# Designing a minibinder along a strand of a DUF2116 protein

The surface this binder covers is an exposed β-strand, with its adjoining loops and a few neighbouring side chains, on a DUF2116 family Zn-ribbon domain-containing protein from an unclassified Sediminibacterium. Nobody has measured binding here: all structures and outcomes come from computational prediction.

Target sequence: MQENLKQCLHCTKKITGRTDKKFCSNHCRSSYHNILYGDRSNYMRRVNGLLMRNRKILSDLFELNRSGATIPLSELYLKGFSTSHFTHQQKKSGSLLLTYCYDYGYHFIGKDTVKIVQQFNSE

Starting binder, 80 residues: SLDRIERMFQRGEELISEMGFEEFEGHPVPNPSGELEYLFFMPLKDGSYAVLVVDENLNVTEFEAKSMEEGFEIYDREFR

Co-folded model of the target and the binder:
């Protein structure tokens, strides 16, 4: 009688038994599923954490520059801002591109300067 | 990463311009696997939206929605 010589999907150790058995133990089954699902959940939490940090940087600078002063992009980077993480962008007439992390955003004035805005400021 | 986002944005912006739209709202949407898609919402005169979905392979799908909320609901149902 020949058992199928198959390996655990997680640890690669040989397993014996029914043809539909994929894991050598419940530990390996749980670990495999945690890697697949857990890594995805951790990614989403990390992205949201970066977005929330970006928002705080923008909101703090917005309060310090209430008069609408422009801010060097390097100042955002020094505070840990990530330009690759935002919730949405809005293209307005006149080629203005606004980039938002939730309710705070920015747009470029020149290559290295930005102006910070709040999305729902109707005044 | 940033390069993927920029390519999806450029592809969508080109199509939006060819379609004659001047305004849009764009949303990068990460999925649980870490892949990205980019949704563009272009307001129509009746208050509804034309919607473009651009995936990482730069494939484009288009649909319409009564609101941005409905647009995300259709996206979640049809694309995820």
């Amino acid at each position: 009688m020949q058992e199928n010589l198959k390996q655990c999907l997680h640890c690669t150790k040989k397993i014996t038994g029914r043809t539909d058995k994929k894991f050598c133990s419940n530990h390996c089954r749980s670990s495999y599923h945690n890697i697949l699902y857990g890594d995805r959940s951790n990614y989403m939490r990390r992205v949201n954490g970066l977005l929330m940090r970006n928002r705080k940087i923008l909101s703090d600078l917005f309060e310090l520059n209430r008069s609408g002063a422009t801010i060097p992009l390097s100042e955002l980077y020094l505070k840990g801002f990530s330009t690759s993480h935002f919730t949405h962008q809005q293209k307005k007439s006149g080629s203005l591109l606004l980039t938002y992390c939730y309710d705070y955003g920015y747009h470029f004035i020149g290559k290295d300067t930005v102006k910070i805005v709040q999305q729902f400021n109707s005044e | 990463s940033l390069d993927r986002i920029e390519r999806m944005f450029q592809r969508g912006e080109e199509l939006i311009s060819e379609m004659g739209f001047e305004e849009f709202e764009g949303h990068p949407v990460p999925n649980p696997s870490g892949e990205l898609e980019y949704l563009f919402f272009m307001p129509l005169k009746d208050g509804s939206y034309a919607v473009l979905v651009v995936d990482e392979n730069l494939n484009v799908t288009e649909f319409e929605a009564k609101s941005m909320e409905e647009g995300f609901e259709i996206y979640d149902r049809e694309f995820r």

At the start, the binder's first strand pairs with the target's through backbone hydrogen bonds, from binder Phe24 to target Lys91 and from binder Gly26 to target Gln89. The binder's first helix and second strand add side-chain contacts. Edits always refer to the binder, and each variant is built on and compared with the current lead.

## 1. What does F24W do?

It ranks higher and becomes the current lead. Trp24 keeps phenylalanine's backbone hydrogen bond and packing with target Lys91, and also reaches target Leu97. The larger ring probably helps by burying more nonpolar surface.

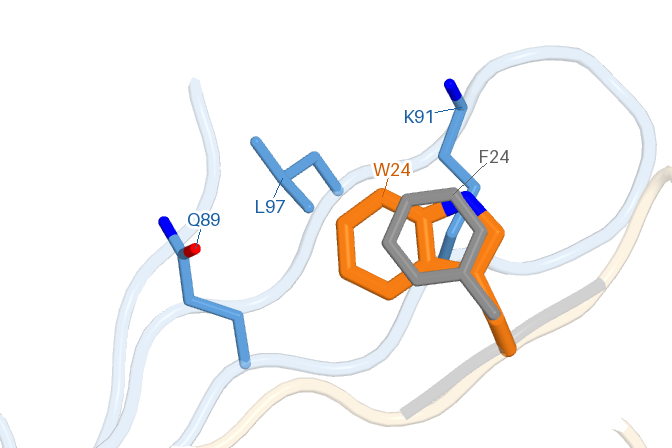
F24W beside target Gln89, Lys91 and Leu97, with the old side chain gray, the new one orange and target residues blue. In every panel, a dashed line is a polar contact in that particular model; only those that persist from model to model count as bonds in the text.

## 2. How does W24E fare?

Predicted affinity is far lower, and Trp24 stays. No reliable pose emerges. Glutamate might seem a natural partner for target Lys91, but it likely cannot replace a ring lying against Leu97 and the lysine's hydrocarbon stem.

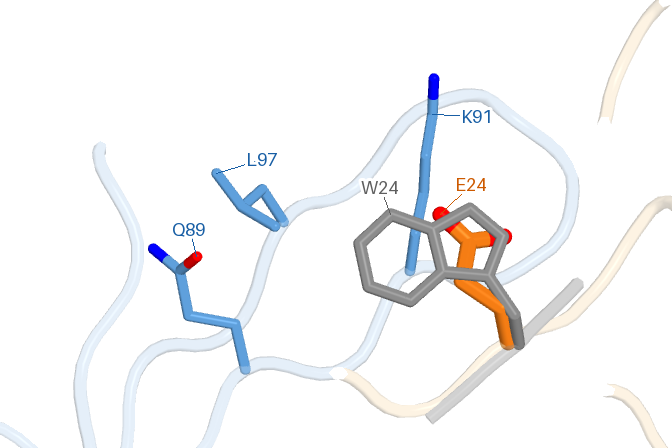
W24E with target Gln89, Lys91 and Leu97.

## 3. What follows from E13R/E78L/F79M/R80D?

The variant ranks lower and is dropped. Arg13, in the first helix, loses the salt bridge to target Lys91, a plausible cost of reversing the charge. The pose shifts and binder Glu22 gains contact with target Ser93. Asp80 removes a like-charge pairing with target Arg40, while positions 78 and 79 have no lasting contact.

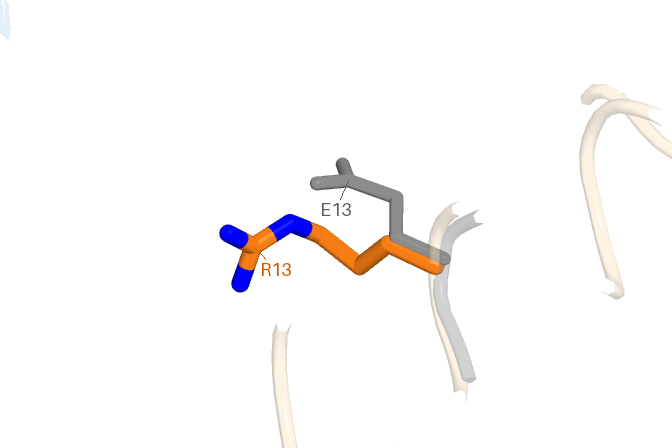
E13R, with no target residue near enough to draw.

## 4. What about E23H/N31T/F79Y?

The modelled interaction gets weaker, so the current lead stands. In the loop before the binder's first strand, Glu23 packs against target Lys92 and Ser93 and hydrogen-bonds to the serine's backbone. His23 keeps the Lys92 contact and bonds to Ser93, but no longer to its backbone, which may matter. Positions 31 and 79 form no stable contacts.

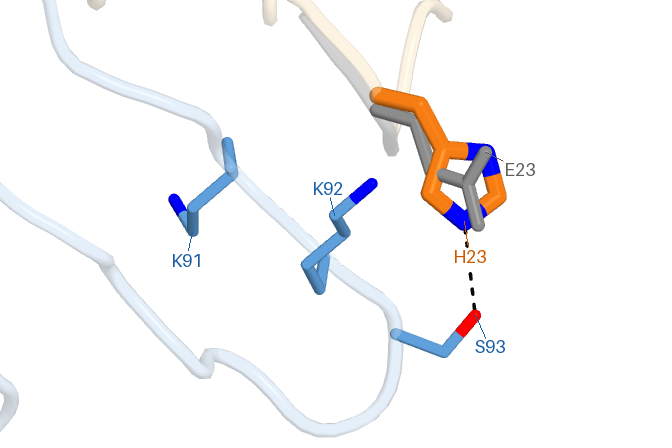
E23H with target Lys91, Lys92 and Ser93.

## 5. How does F9H/E23A/E78D compare?

It ranks much lower and is discarded, with no dependable pose. His9 puts a polar ring where phenylalanine rests on target Leu97, and Ala23 has no side-chain group to bond to target Ser93. Either could be responsible; position 78 has no regular contact to lose.

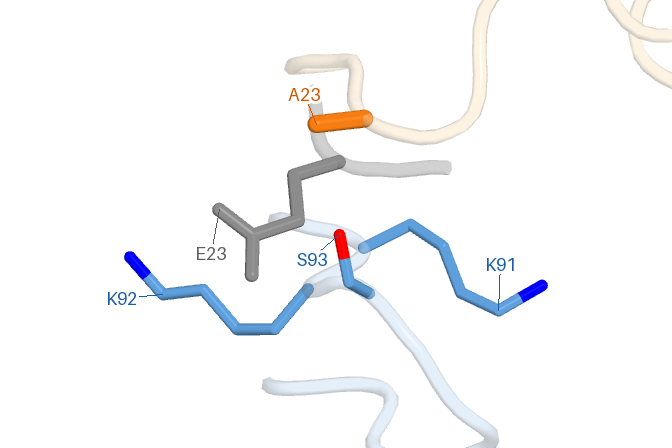
E23A with target Lys91, Lys92 and Ser93.

## 6. What is the effect of N31D?

The edit is predicted to be harmless but no real help, and is not kept. Asp31, on the first strand, only grazes target Tyr43 and Met44, while binder Ser33 gains a backbone hydrogen bond to target Arg40. These peripheral contacts seem to count for little.

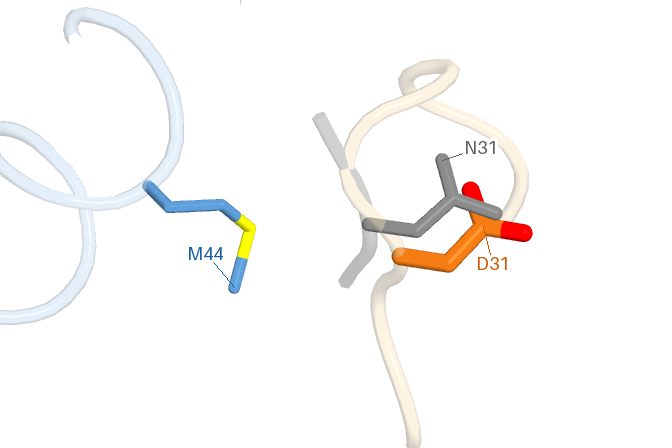
N31D with target Met44.

## 7. What happens with Y38Q/D76W/R80S?

The combination is predicted to destabilize the complex greatly and is rejected. Its placement is uncertain. Tyr38, on the second strand, packs against target Phe86 and hydrogen-bonds to Gln89; glutamine can form hydrogen bonds but lacks the ring. That loss is a suspect, though the edits at 76 and 80, near the binder's end, cannot be excluded.

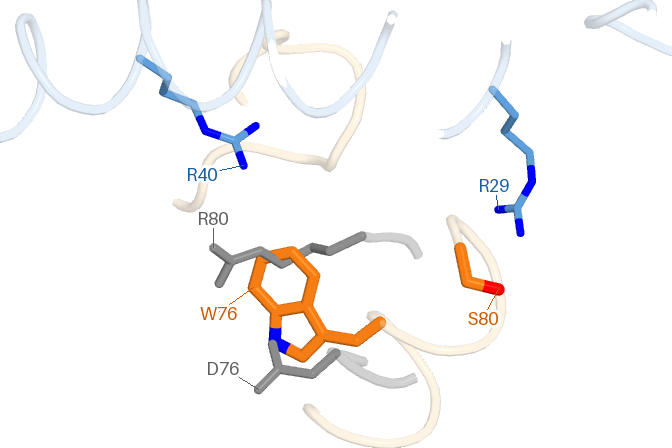
D76W/R80S with target Arg29 and Arg40.

## 8. Where does R4L/E13D/L44K rank?

It ranks higher, and all three edits are carried forward. Asp13 retains the salt bridge to target Lys91 with a shorter side chain, and positions 4 and 44 have no lasting target contact before or after. The contacts do not explain the gain.

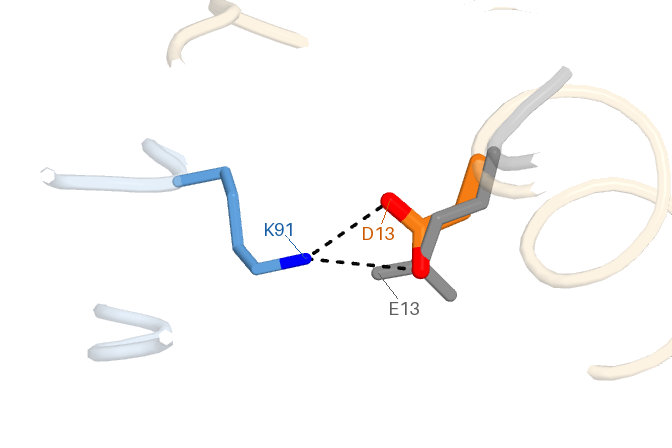
E13D with target Lys91.

## 9. What does D13P/E23V/R80K change?

The modelled interaction gets much weaker, and the current lead is retained. Pro13 gives up the Lys91 salt bridge and may distort its helix, while Val23 cannot reproduce glutamate's hydrogen bonds to target Ser93. Lys80 makes no stable contact. In the shifted pose, binder Phe9 moves from target Leu97 to Phe86, and packing on target Ser84 and His88 by binder Leu2 and Glu25 disappears.

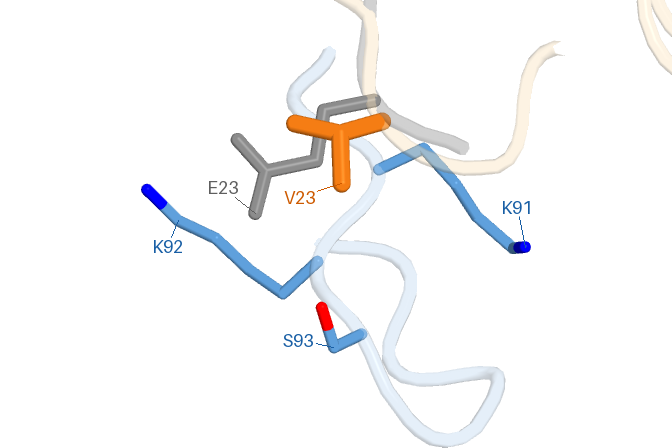
E23V with target Lys91, Lys92 and Ser93.

## 10. How does L2F/F9L/W24Y/P28R perform?

Predicted affinity is much lower, so none of these edits is kept. Tyr24 holds target Lys91 but loses tryptophan's packing on Gln89 and Leu97. Leu9 also leaves Leu97, for Phe86, and Phe2 loses Ser84. Arg28 trades proline's packing on Phe86 for hydrogen bonds to target Tyr43, Ser84 and Thr87. The new polar contacts apparently cannot make up for the lost packing.

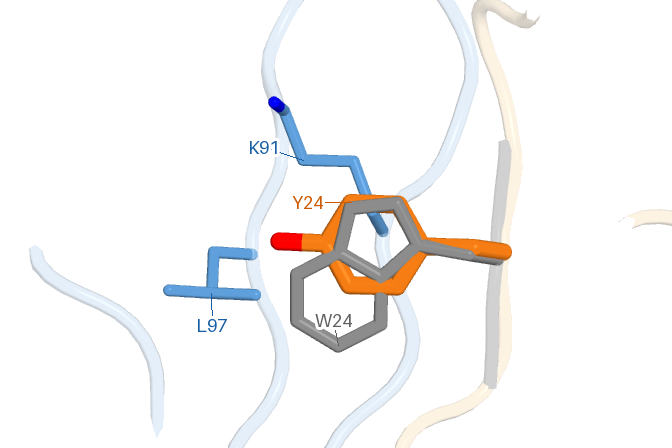
W24Y with target Lys91 and Leu97.

## 11. What comes of D13E/E23D/G26I/Y38N?

The set is predicted to be very harmful and is abandoned. No convincing pose forms. Glu13 restores a residue already seen to pair with target Lys91, so suspicion falls elsewhere. Asp23 may be too short to reach target Ser93, branched Ile26 may crowd the strand pairing, and Asn38 removes the ring that meets target Phe86.

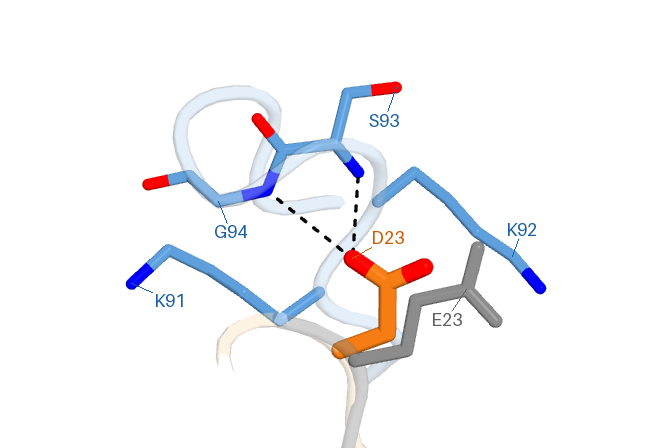
E23D with target Lys91, Lys92, Ser93 and Gly94.

## 12. And E22L/E23T/E25P?

This variant ranks far lower and is set aside, with its pose unresolved. Glu25 packs against target His88 and Gln90 and hydrogen-bonds to the latter. Proline removes that side chain and generally fits poorly within a strand. Thr23 also replaces the glutamate that holds target Ser93, while position 22 has only glancing contacts to lose.

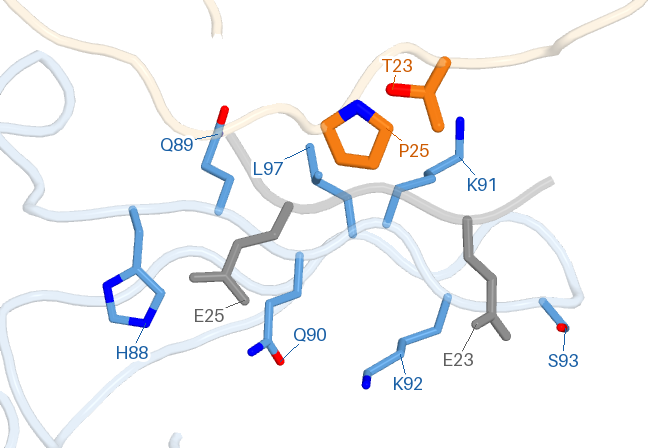
E25P/E23T along target His88 to Ser93, with Leu97.

## 13. What does G26R/H27T/P28Q do?

It is predicted to destabilize the complex strongly and is not adopted. Arg26 adds packing and a hydrogen bond with target Gln89, and Thr27 keeps His88 while bonding to the Thr87 backbone. However, Gln28 loses Phe86, and the pose shifts, separating binder Phe9, Asp13 and Trp24 from target Leu97, Lys91 and Gln89, respectively. The local gains seem to cost the wider fit.

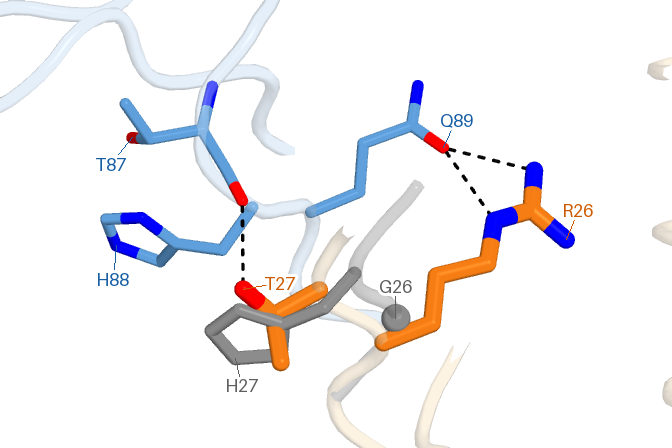
G26R/H27T with target Thr87, His88 and Gln89.

## 14. How does F9Y/N31M/Y38R turn out?

Predicted affinity is far lower, leaving the current lead in place. The binder finds no trustworthy pose. Tyr9 adds a hydroxyl to the ring that meets target Leu97, and Arg38 puts a charge where tyrosine meets Phe86. Both plausibly disturb nonpolar packing, but their effects cannot be separated from each other or from Met31.

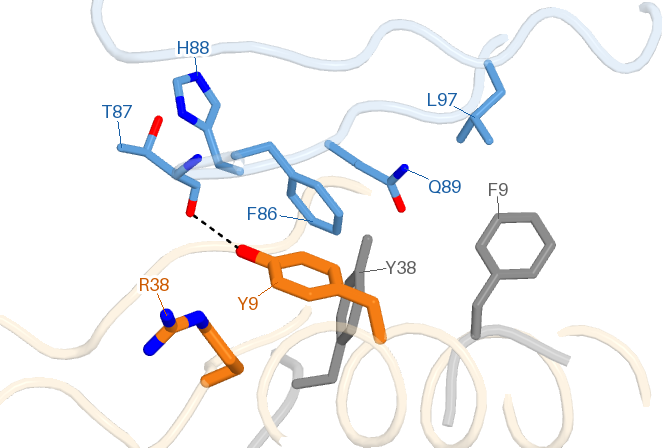
F9Y/Y38R with target Phe86, Gln89 and Leu97.

## 15. What happens with L2Q/G26M/S67T/E69R?

The modelled interaction gets stronger, and this becomes the current lead. Met26 preserves the backbone bond to target Gln89 and adds packing on Phe86 and Gln89, perhaps filling space that glycine leaves empty. As the pose shifts, binder Leu36 meets target Tyr43 and binder Tyr38 loses its Gln89 bond. Gln2 only brushes target Ser84, and positions 67 and 69 make no firm contact. No single edit can be credited.

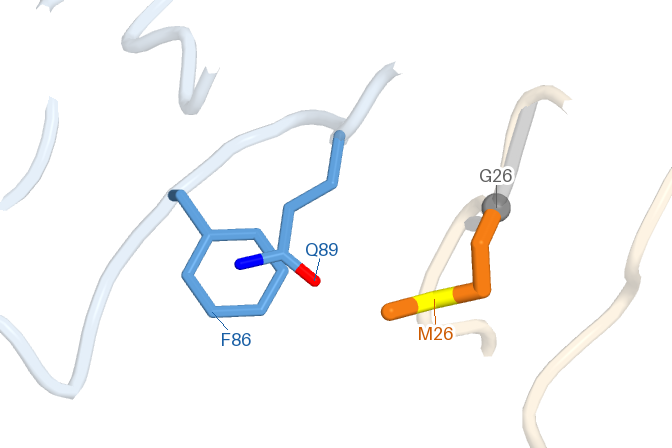
G26M with target Phe86 and Gln89.

## 16. What is the result of I5Q/S33K/E73D?

Together they are predicted to be helpful, and they join the current lead. Ile5, in the first helix, has no lasting contact by this stage, and Gln5 just skims target Tyr43 and Ser84. Positions 33 and 73 do not engage the target, so the contacts offer no clear reason.

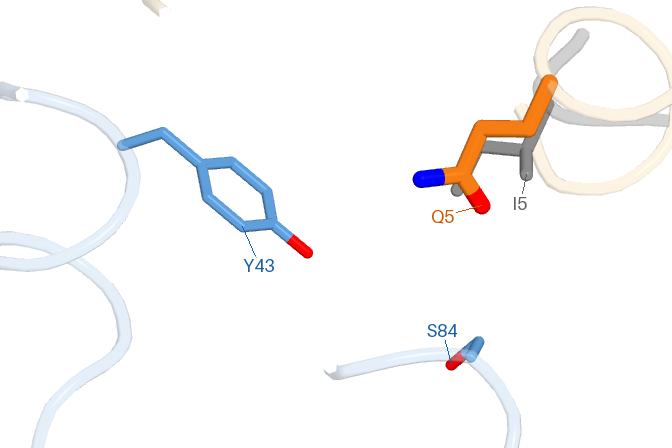
I5Q with target Tyr43 and Ser84.

## 17. How does Q5H compare?

It ranks about level, and Gln5 stays. His5 loses the faint contacts with target Tyr43 and Ser84, and binder Met26 stops packing on target Gln89. Neither loss appears decisive.

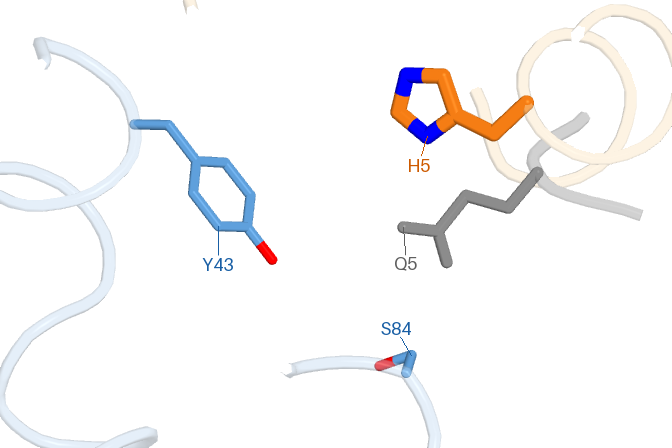
Q5H with target Tyr43 and Ser84.

## 18. What does E23M do?

It is predicted to be very harmful, and Glu23 is retained. Methionine still packs against target Lys92 but loses the hydrogen bond to the Ser93 backbone. Because this edit comes alone, it suggests that packing is not enough here, and that the carboxylate matters, as a hydrogen-bond acceptor and perhaps as a charge near the target's lysines.

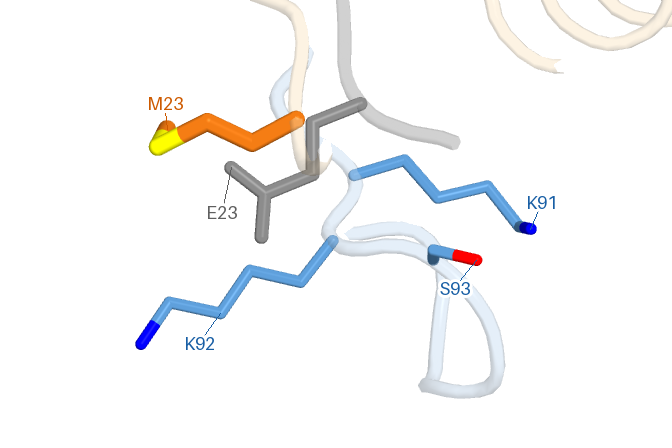
E23M with target Lys91, Lys92 and Ser93.

## 19. What about E23M/E25D/P28E/R80M?

The variant ranks much lower and is dropped, with no credible pose. Met23 is already predicted to be costly by itself. Asp25 shortens the side chain that reaches target Gln90, Glu28 brings charge to the aromatic Tyr43 and Phe86, and Met80 replaces a marginal contact with Arg40. Their separate effects remain unknown.

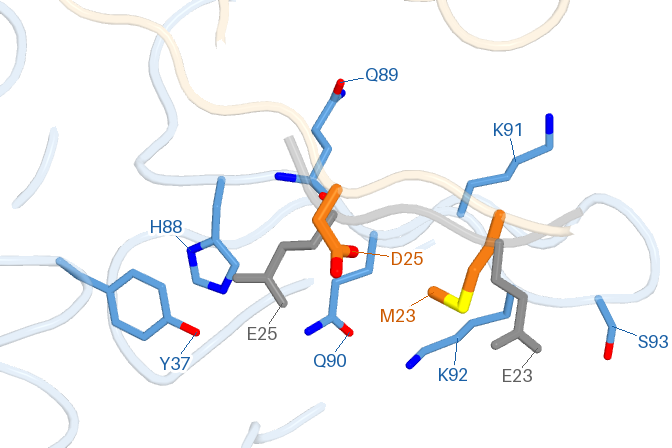
E25D/E23M with target Tyr37 and His88 to Ser93.

## What does this target want from a binder?

The best design is variant 16, which carries L2Q/R4L/I5Q/E13D/F24W/G26M/S33K/L44K/S67T/E69R/E73D. It ranks far higher than the start, and its interface is predicted with confidence.

Final binder: SQDLQERMFQRGDELISEMGFEEWEMHPVPNPKGELEYLFFMPKKDGSYAVLVVDENLNVTEFEAKTMREGFDIYDREFR

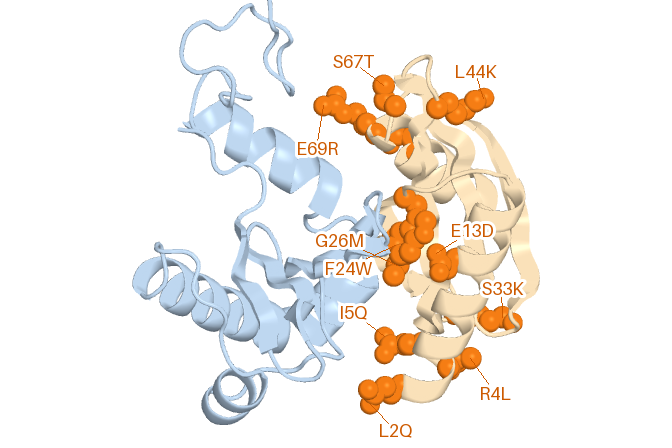
The final complex, with the target pale blue, the binder pale orange and changed side chains as orange spheres.

The predictions favor a binder strand whose backbone pairs with target Gln89 and Lys91. Single edits give the clearest evidence for two binder residues: Trp24, a large ring covering target Gln89, Lys91 and Leu97, and Glu23, an acceptor for the Ser93 backbone.

Support for the rest comes from combined edits and the final pose. It points to an acidic residue at binder position 13 for target Lys91, Phe9 against Leu97, Glu25 against His88 and Gln90, His27 against His88, and flexible, nonpolar Met26 over Phe86 and Gln89. Binder Pro28, Pro30 and Leu36 gather around target Tyr43, with Pro28 also on Phe86, and binder Arg69 rests on target Ile35.

The predictions argue against replacing Glu23 or putting an acid at 24. More tentatively, avoid losing the negative charge at 13, making positions 9 or 28 polar, placing proline at 25, or replacing Tyr38, even though it has no firm contact in the final pose. Extra hydrogen bonds do not appear to repay the loss of nonpolar packing around target Phe86 and Leu97.